# A nanobody against the clock protein KaiB

## The starting design

The starting design was a 126-residue nanobody directed at KaiB, a circadian clock protein, here from an Anaerolineae bacterium. All structures and binding outcomes described here were computed, and none came from an assay.

Target sequence: MSMNEPYRSETNYILRLFVAGDERNSYLAKINLKHICDNYLNGRHQLEVIDVLENVEAAVRNHVLVTPMLVLVAPRPEVTIIGNLSNTQRVLDALRLNG

Starting nanobody: QVQLVESGGGLVQAGGSLRLSCAASGRTSNLNDVGWFRQAQGKEREFVATIRLRRGKTYYTNSVKGRFTISRDDATNTVYLQMNSLKPEDTAIYYCAANSWYYSSPPTHEWDYNYWGQGTQVTVSS

Predicted structure:
């Protein structure tokens, strides 16, 4: 194993996605986030997908008024992204993954 | 990372039973859910059943409730689908699937799953 193969500075990302059942934008957000995680965060993320229709207390605690809503919990600072995550570059920018 | 291998498919007469197995290997300690999907010729892949590994709670699509049972053996990292009272409309390729993401609701869509087996054919003759 070469010490020149770094996971150098790669950070573990903690993400929380709030969705509303099978609502179309919630479904699209899951698909789009899967693509982002697979292509940019493979092996270095944890994702919690919370359905607010099944967990009202989590929605209230997190002040979730609009779904879908993605929260970058770590690394700080915390970021919130509203919508179906269809603009990949906008999501990457918000997660600080492009540089 | 995680490999899934299905077995137990075959040809059976209507009213019969089969047990499918899904053997998981690799980094299986990170898995949260294991489920089964099926795809009949010319149709979209559909959810059949899932088991939440933490508490063992199970969920089924309506057309298989009371006939199919999903279960697990943690010692062998194997998940089973017992299929009883089989009907011709159960004919399909059955896929095992697993995920490492945490879902607060049962994950019933194919995009909820990260890992997939190659599938095993189940054919139910009338």
């Amino acid at each position: 194993m070469s010490m020149n193969e770094p996971y150098r500075s790669e950070t573990n990302y903690i993400l929380r996605l709030f969705v509303a059942g099978d609502e179309r934008n919630s479904y699209l957000a899951k698909i789009n986030l899967k693509h982002i995680c697979d292509n940019y965060l493979n092996g270095r993320h944890q994702l919690e997908v919370i359905d607010v229709l099944e967990n009202v207390e989590a929605a209230v605690r997190n002040h979730v008024l609009v779904t879908p809503m993605l929260v970058l919990v770590a690394p700080r600072p915390e970021v919130t992204i509203i919508g179906n995550l269809s603009n990949t570059q906008r999501v990457l920018d918000a997660l600080r993954l492009n540089g | 990372q995680v490999q899934l291998v299905e077995s137990g498919g075959g040809l059976v007469q209507a009213g019969g039973s089969l047990r499918l197995s899904c053997a998981a290997s690799g980094r299986t300690s990170n898995l949260n859910d294991v489920g089964w999907f099926r795809q009949a010729q010319g149709k979209e892949r559909e959810f059949v059943a899932t088991i939440r590994l933490r508490r063992g709670k199970t969920y089924y699509t309506n057309s298989v409730k009371g006939r199919f049972t999903i279960s697990r053996d943690d010692a062998t990292n194997t998940v089973y689908l017992q299929m009883n009272s089989l009907k011709p409309e159960d004919t399909a390729i059955y896929y095992c699937a697993a995920n490492s993401w945490y879902y607060s609701s049962p994950p019933t869509h194919e995009w909820d799953y990260n890992y997939w087996g190659q599938g095993t054919q189940v054919t139910v003759s009338s």

Residues are numbered sequentially along each chain, without an antibody numbering scheme.

The nanobody gripped KaiB through its CDR3 loop. The backbone of Tyr102 and Ser104 hydrogen-bonded to the backbone of the target's Leu47 and Val49, as neighbouring β-strands do. Trp101 lay against the target's Lys34, Cys37 and Leu47 and hydrogen-bonded to His45. Further along the loop, Ser105 and His109 hydrogen-bonded to the target's Asp51 and Asp22, respectively. On a target helix, the binder's Trp111 rested against Tyr27 and Ile31, while its Asp112 formed a salt bridge with Lys30.

## CDR3 along the target's strand and helix

The first mutant, Ser104Val, was predicted to bind much more weakly than the starting design. The serine had paired with the target's Val49, rested against Ile50 and hydrogen-bonded to the backbone of Asp51. With valine, the nanobody could not be placed reliably. Valine generally suits β-strands, but it lacks a hydroxyl and adds a branch, either of which may have mattered this close to the target's backbone.

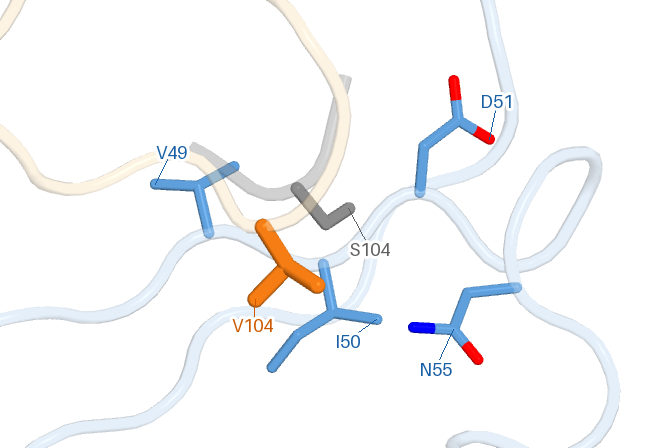
Ser104Val beside the target's Val49, Ile50, Asp51 and Asn55, with the old side chain gray, the new one orange and target residues blue. Here and below, any dashes link polar atoms that lie close in one sampled model; some don't hold up in repeat predictions, and the text doesn't count them.

With Tyr103Asp, Ser105Tyr and Trp111Val together, computed binding fell steeply, and no dependable pose emerged. The changes removed the aromatic rings that had met the target's Val49, Tyr27 and Ile31, and put a bulky ring where serine had bonded to Asp51. Any of them could have been responsible.

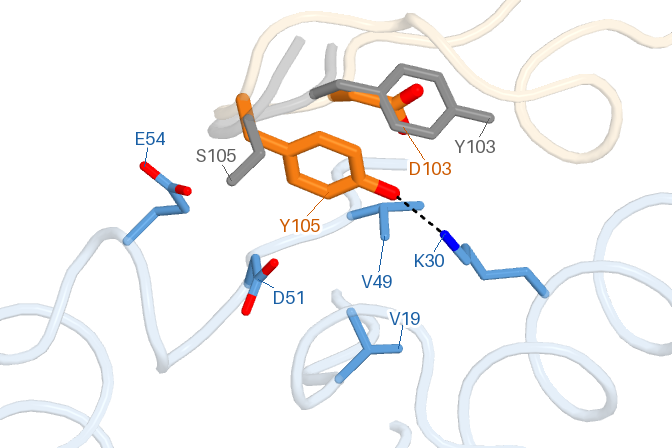
Ser105Tyr and Tyr103Asp with the target's Val19, Lys30, Val49, Asp51 and Glu54.

Asn114Ile also lowered computed binding sharply. The asparagine had only grazed the target's Lys34, so its contacts did not explain why the model lost track of the complex. A polar residue here may have helped shape the loop.

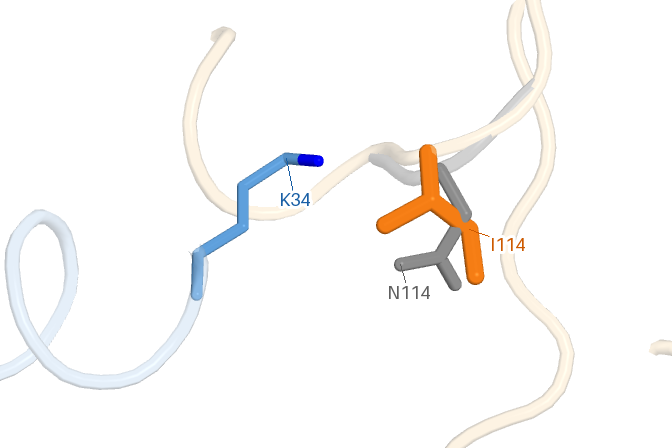
Asn114Ile, laid onto the earlier design's pose, near the target's Lys34.

A mutant combining Tyr103Ile, Ser104Gly and Asp112Ser was predicted to bind far more weakly, and its position on KaiB was uncertain. It gave up the ring against the target's Val49, the serine side chain beside Ile50 and the charge that paired with Lys30. Glycine may also have loosened the paired strand, but the effects could not be separated.

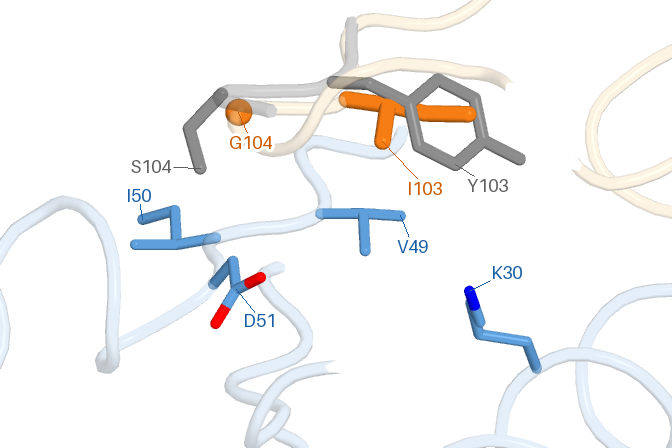
Ser104Gly and Tyr103Ile, laid onto the earlier design's pose, with the target's Lys30, Val49, Ile50 and Asp51.

Tyr103Val, Ser104Ala and Tyr113Ile together brought another large drop in computed binding, again without a trustworthy pose. The first two trimmed side chains facing the target's Val49 and Ile50, and the third replaced a ring that had just reached Lys34. No single change could be blamed, and the starting design remained the running best.

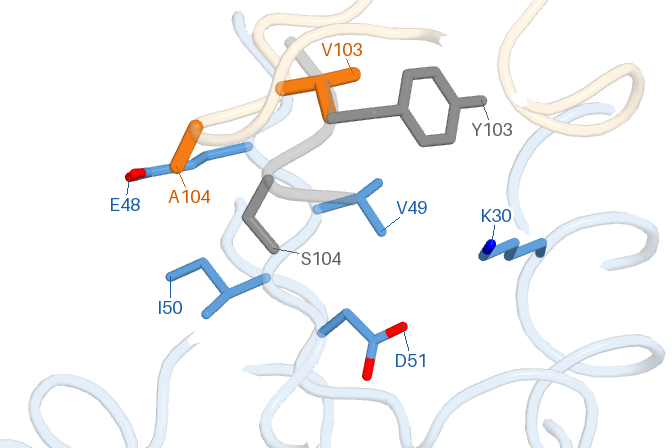
Ser104Ala and Tyr103Val with the target's Lys30, Glu48, Val49, Ile50 and Asp51.

## The rim of the interface and CDR2

The Tyr113Gln mutant was predicted to bind more tightly and became the running best. Glutamine, like tyrosine, only brushed the target's Lys34, so no new contact accounted for the gain. A flexible, polar side chain may simply have suited this edge of the interface better than a ring.

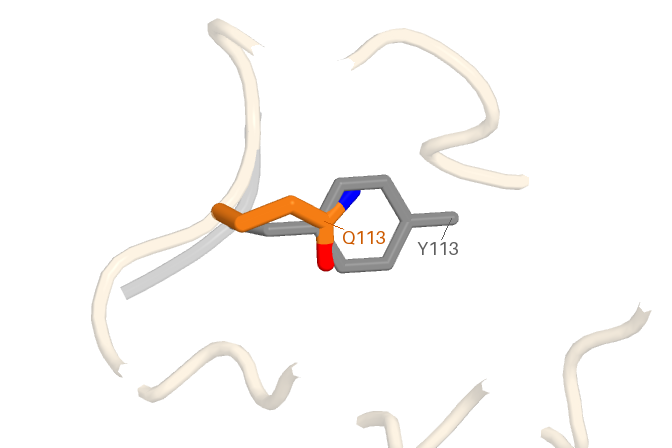
Tyr113Gln, with no target residue close enough to be drawn.

Computed binding went down when Arg54Ser, in CDR2, was added to that design. Neither arginine nor serine kept a lasting contact with KaiB, and the binder's Trp101 even gained one with the target's Val49. The contacts left the loss unexplained.

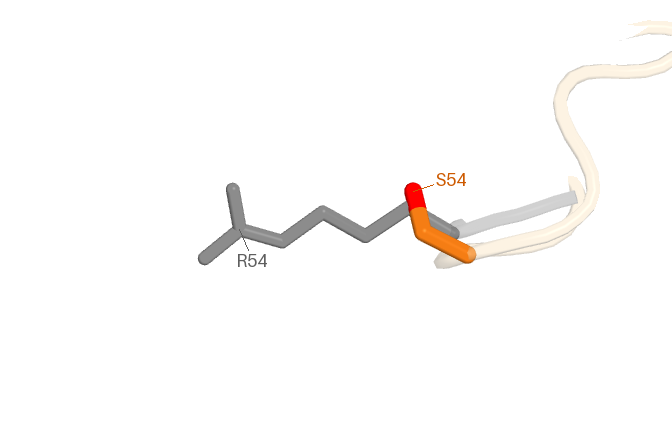
Arg54Ser, with no target residue near enough to appear.

The combination of Leu53Asn, Tyr102His and Gln113Asn was predicted to bind much more weakly than the running best, and yielded no reliable pose. Of the replaced residues, only Tyr102 had been closely engaged, pairing with the target's strand and lying against Glu48. That made it a plausible suspect, although the other changes could have disturbed the loops.

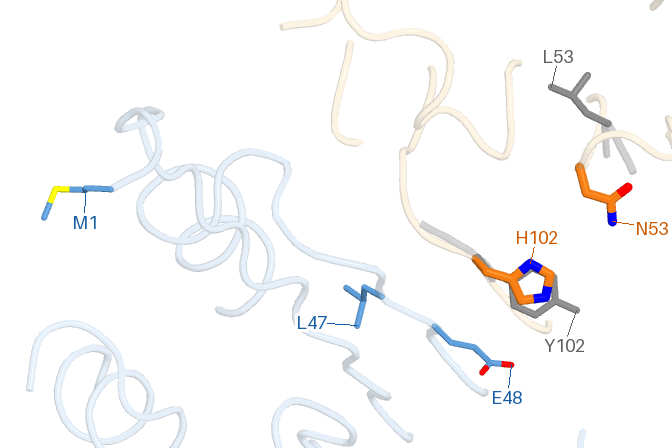
Tyr102His and Leu53Asn with the target's Met1, Leu47 and Glu48.

## Position 102 and the helix face

Tyr102Arg left computed binding about level and was not kept. Arginine preserved the backbone hydrogen bonds to the target's Leu47 and Val49, and its long side chain lay against Glu48 as the ring had. Despite their opposite charges, the two formed no salt bridge.

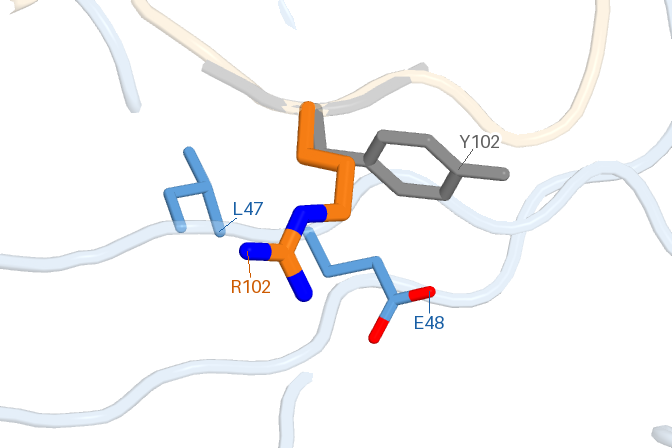
Tyr102Arg beside the target's Leu47 and Glu48.

The Tyr102Phe mutant was predicted to bind far more weakly. Only a hydroxyl was removed: the backbone pairing and the contact with the target's Glu48 survived, and the binder's Trp101 additionally reached the target's Val49. These contacts did not explain the drop. Since tyrosine and arginine both carry a polar tip on a long side chain, that feature may have been needed beside the acidic Glu48.

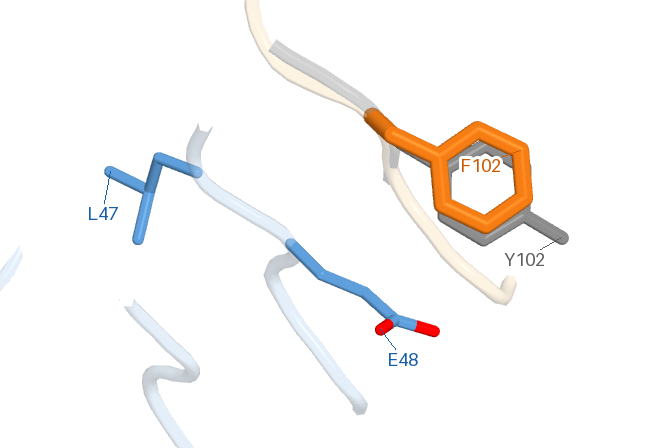
Tyr102Phe beside the target's Leu47 and Glu48.

With Tyr102Arg, Trp111Glu and Asp112Glu together, computed binding went up, and all three were carried into the new running best. Arg102 retained the strand contacts. Where tryptophan had rested on the target's Tyr27 and Ile31, Glu111 lay against Tyr27 and Lys30, formed a salt bridge with Lys30 and made a hydrogen bond involving backbone to Lys34. Glu112 kept the existing salt bridge with Lys30.

Because Tyr102Arg alone had been neutral, the gain probably came from the glutamates, whose charge suited this lysine-bearing helix. Their separate shares were unknown.

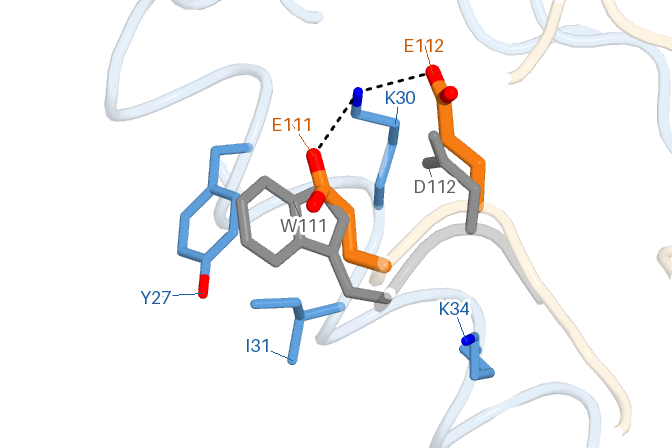
Trp111Glu and Asp112Glu with the target's Tyr27, Lys30, Ile31 and Lys34.

## The strand edge and the loop around the target's Asp22

Gly26Leu, Ser104His and Asn114Trp, made together, sent computed binding far down and left the pose unresolved. Gly26, in CDR1, had held no regular contact with KaiB, while Ser104 had sat against the target's strand and Asn114 at the fringe of Lys34. All three side chains grew, so crowding or loop distortion was plausible. Substitutions at 104 and 114 had also each been costly alone.

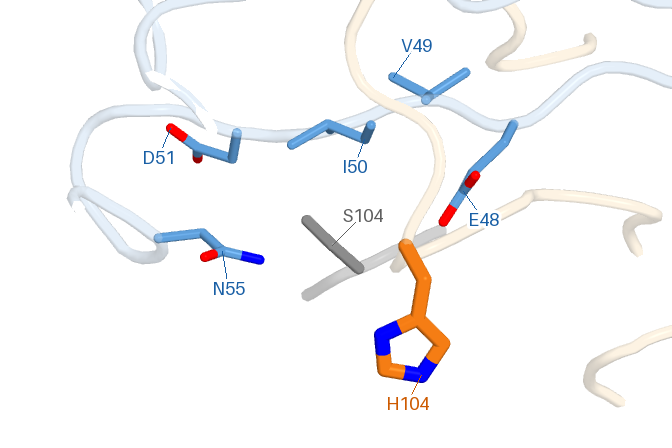
Ser104His, laid onto the earlier design's pose, with the target's Glu48, Val49, Ile50, Asp51 and Asn55.

His109Arg was predicted to tighten binding, and this mutant took over as the running best. Histidine had offered the target's Asp22 a hydrogen bond. Arginine, longer and reliably positive, formed a salt bridge with it and also rested against Gly21. These gains apparently outweighed the like charge of the target's nearby Lys30.

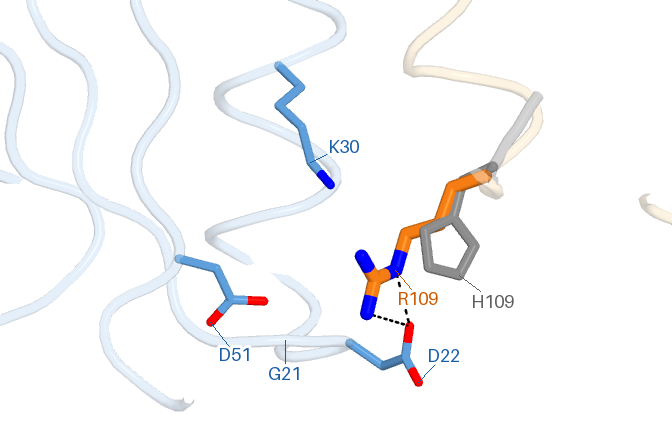
His109Arg with the target's Gly21, Asp22, Lys30 and Asp51.

A mutant carrying Ser100Leu, Ser104Thr and Ser105Pro was predicted to bind more weakly. Position 100 made no persistent target contact before or after. Thr104 paired through its backbone with the target's Val49 and Asp51, but lost serine's contact with Ile50. In the running best, Ser105 hydrogen-bonded to the target's Glu54, whereas proline merely leaned on it. Either lost contact might have contributed.

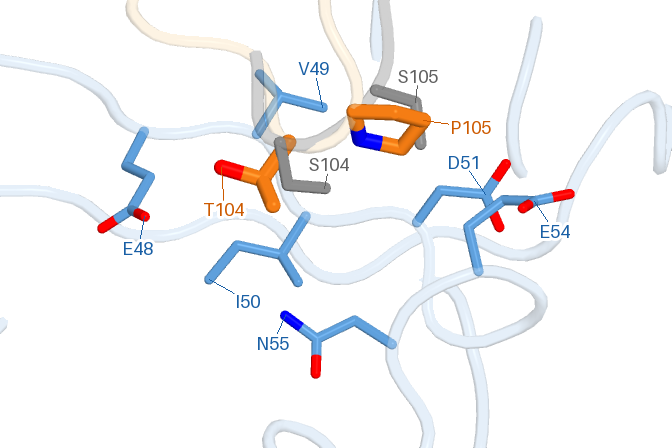
Ser104Thr and Ser105Pro with the target's Glu48, Val49, Ile50, Asp51, Glu54 and Asn55.

Computed binding dropped steeply with Arg102Trp, Ser104Thr and Arg109Lys, although much of the interface persisted. Trp102 kept the strand pairing and the contact with the target's Glu48. Thr104 lay against Glu48 and Ile50, but hydrogen-bonded to the backbone of Val49 in place of Asp51. Lys109 retained the salt bridge with the target's Asp22, stayed close to Lys30 and exchanged packing on Gly21 for a hydrogen bond to its backbone. These modest shifts neither explained the size of the loss nor singled out a cause.

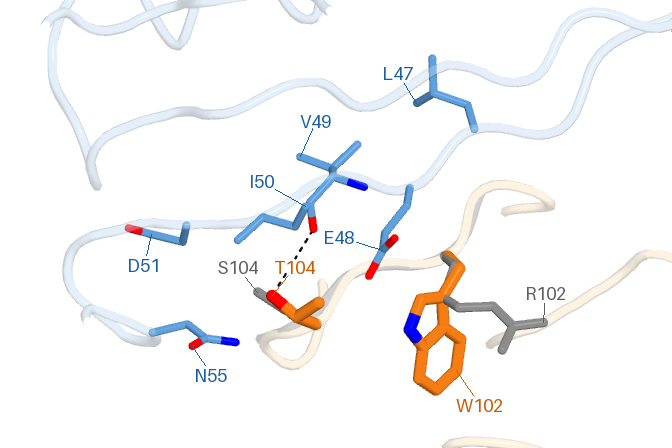
Ser104Thr and Arg102Trp with the target's Leu47, Glu48, Val49, Ile50, Asp51 and Asn55.

The Arg109Gly mutant was predicted to bind more weakly than the running best. Without a side chain, the position lost its hold on the target's Gly21 and Asp22. Relief from the neighbouring Lys30 charge evidently did not compensate, supporting the inference that the salt bridge was useful.

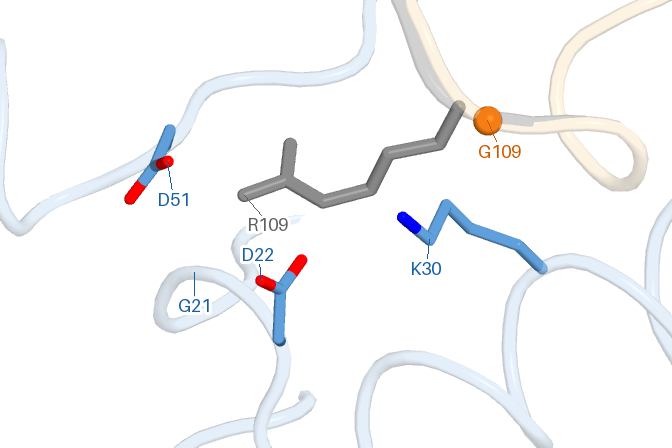
Arg109Gly with the target's Gly21, Asp22, Lys30 and Asp51.

## CDR1 and the contact with the target's Glu54

Asn30Gly, in the binder's CDR1, made little difference to computed binding and was not carried forward. Neither residue engaged KaiB consistently. The binder's Arg109 gained a salt bridge with the target's Asp51, but with no evident benefit.

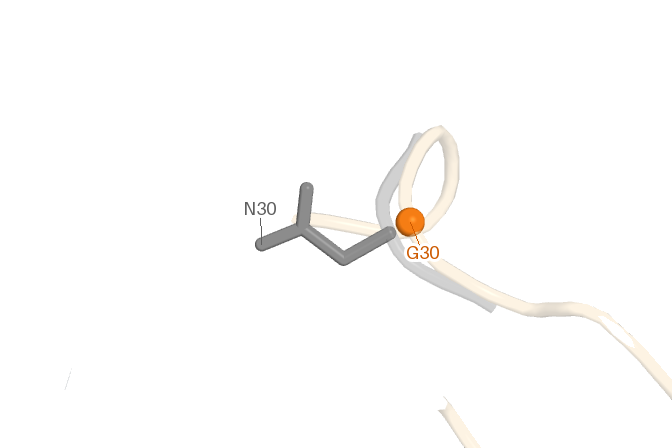
Asn30Gly, with no target residue within drawing range.

With Ser105Pro alone, computed binding went down. Proline, which cannot donate a hydrogen bond, again only rested against the target's Glu54. The binder's Ser104 shifted too, gaining backbone hydrogen bonds with the target's Asp51 and Asn55 but losing its earlier bond to Asp51 and its contact with Ile50. The binder's Glu111 also lost its hydrogen bond to the target's Lys34. The rigid ring seemed to have reshaped the loop, and could have accounted for the loss in the earlier mutant that contained it.

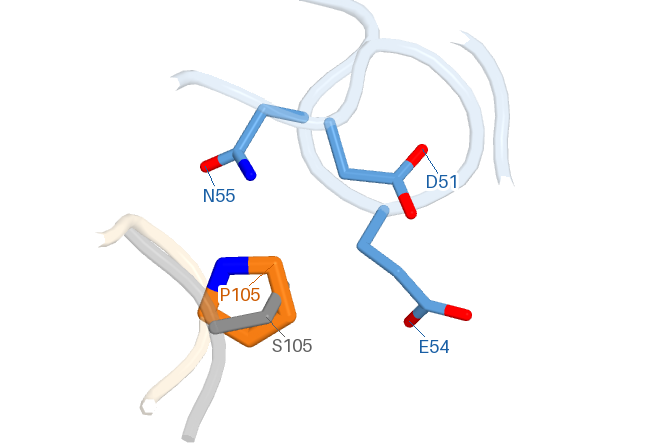
Ser105Pro with the target's Asp51, Glu54 and Asn55.

## The resulting interface

The best design overall carried Tyr102Arg, His109Arg, Trp111Glu, Asp112Glu and Tyr113Gln. It was predicted to bind much more tightly than the starting nanobody, with a confidently modelled interface. In that model, the binder's Gln113 made a backbone hydrogen bond with the target's Lys34, and its framework Gln1 hydrogen-bonded to the target's Asn42.

Final nanobody: QVQLVESGGGLVQAGGSLRLSCAASGRTSNLNDVGWFRQAQGKEREFVATIRLRRGKTYYTNSVKGRFTISRDDATNTVYLQMNSLKPEDTAIYYCAANSWRYSSPPTREEEQNYWGQGTQVTVSS

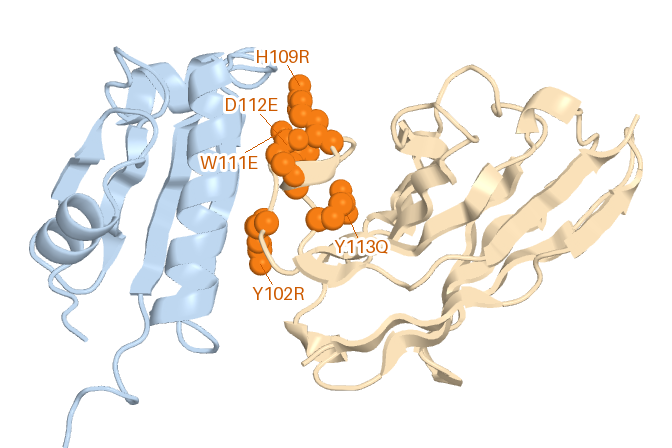
The final complex, with the target pale blue, the binder pale orange and side chains that differ from the start as orange spheres.

## What KaiB asked of a binder

The predictions favored a CDR3 paired, backbone to backbone, with the target's Leu47 and Val49. Along that stretch they favored tyrosine or arginine at binder position 102, and small, polar serines at 104 and 105. Trp101 lay against the target's Leu33, Lys34, Cys37 and Leu47, and Tyr103 against Val49, though the former was never varied and the latter never alone.

Beyond the strand, the predictions favored complementary charge: arginine at 109 for the target's Asp22, and glutamates at 111 and 112, tested only together, for its Lys30. At the rim they preferred glutamine to tyrosine at 113.

They disfavored phenylalanine at 102, valine at 104, proline at 105, glycine at 109 and isoleucine at 114, as well as serine in place of the binder's Arg54. Having little or no contact with KaiB did not make a position safe to change.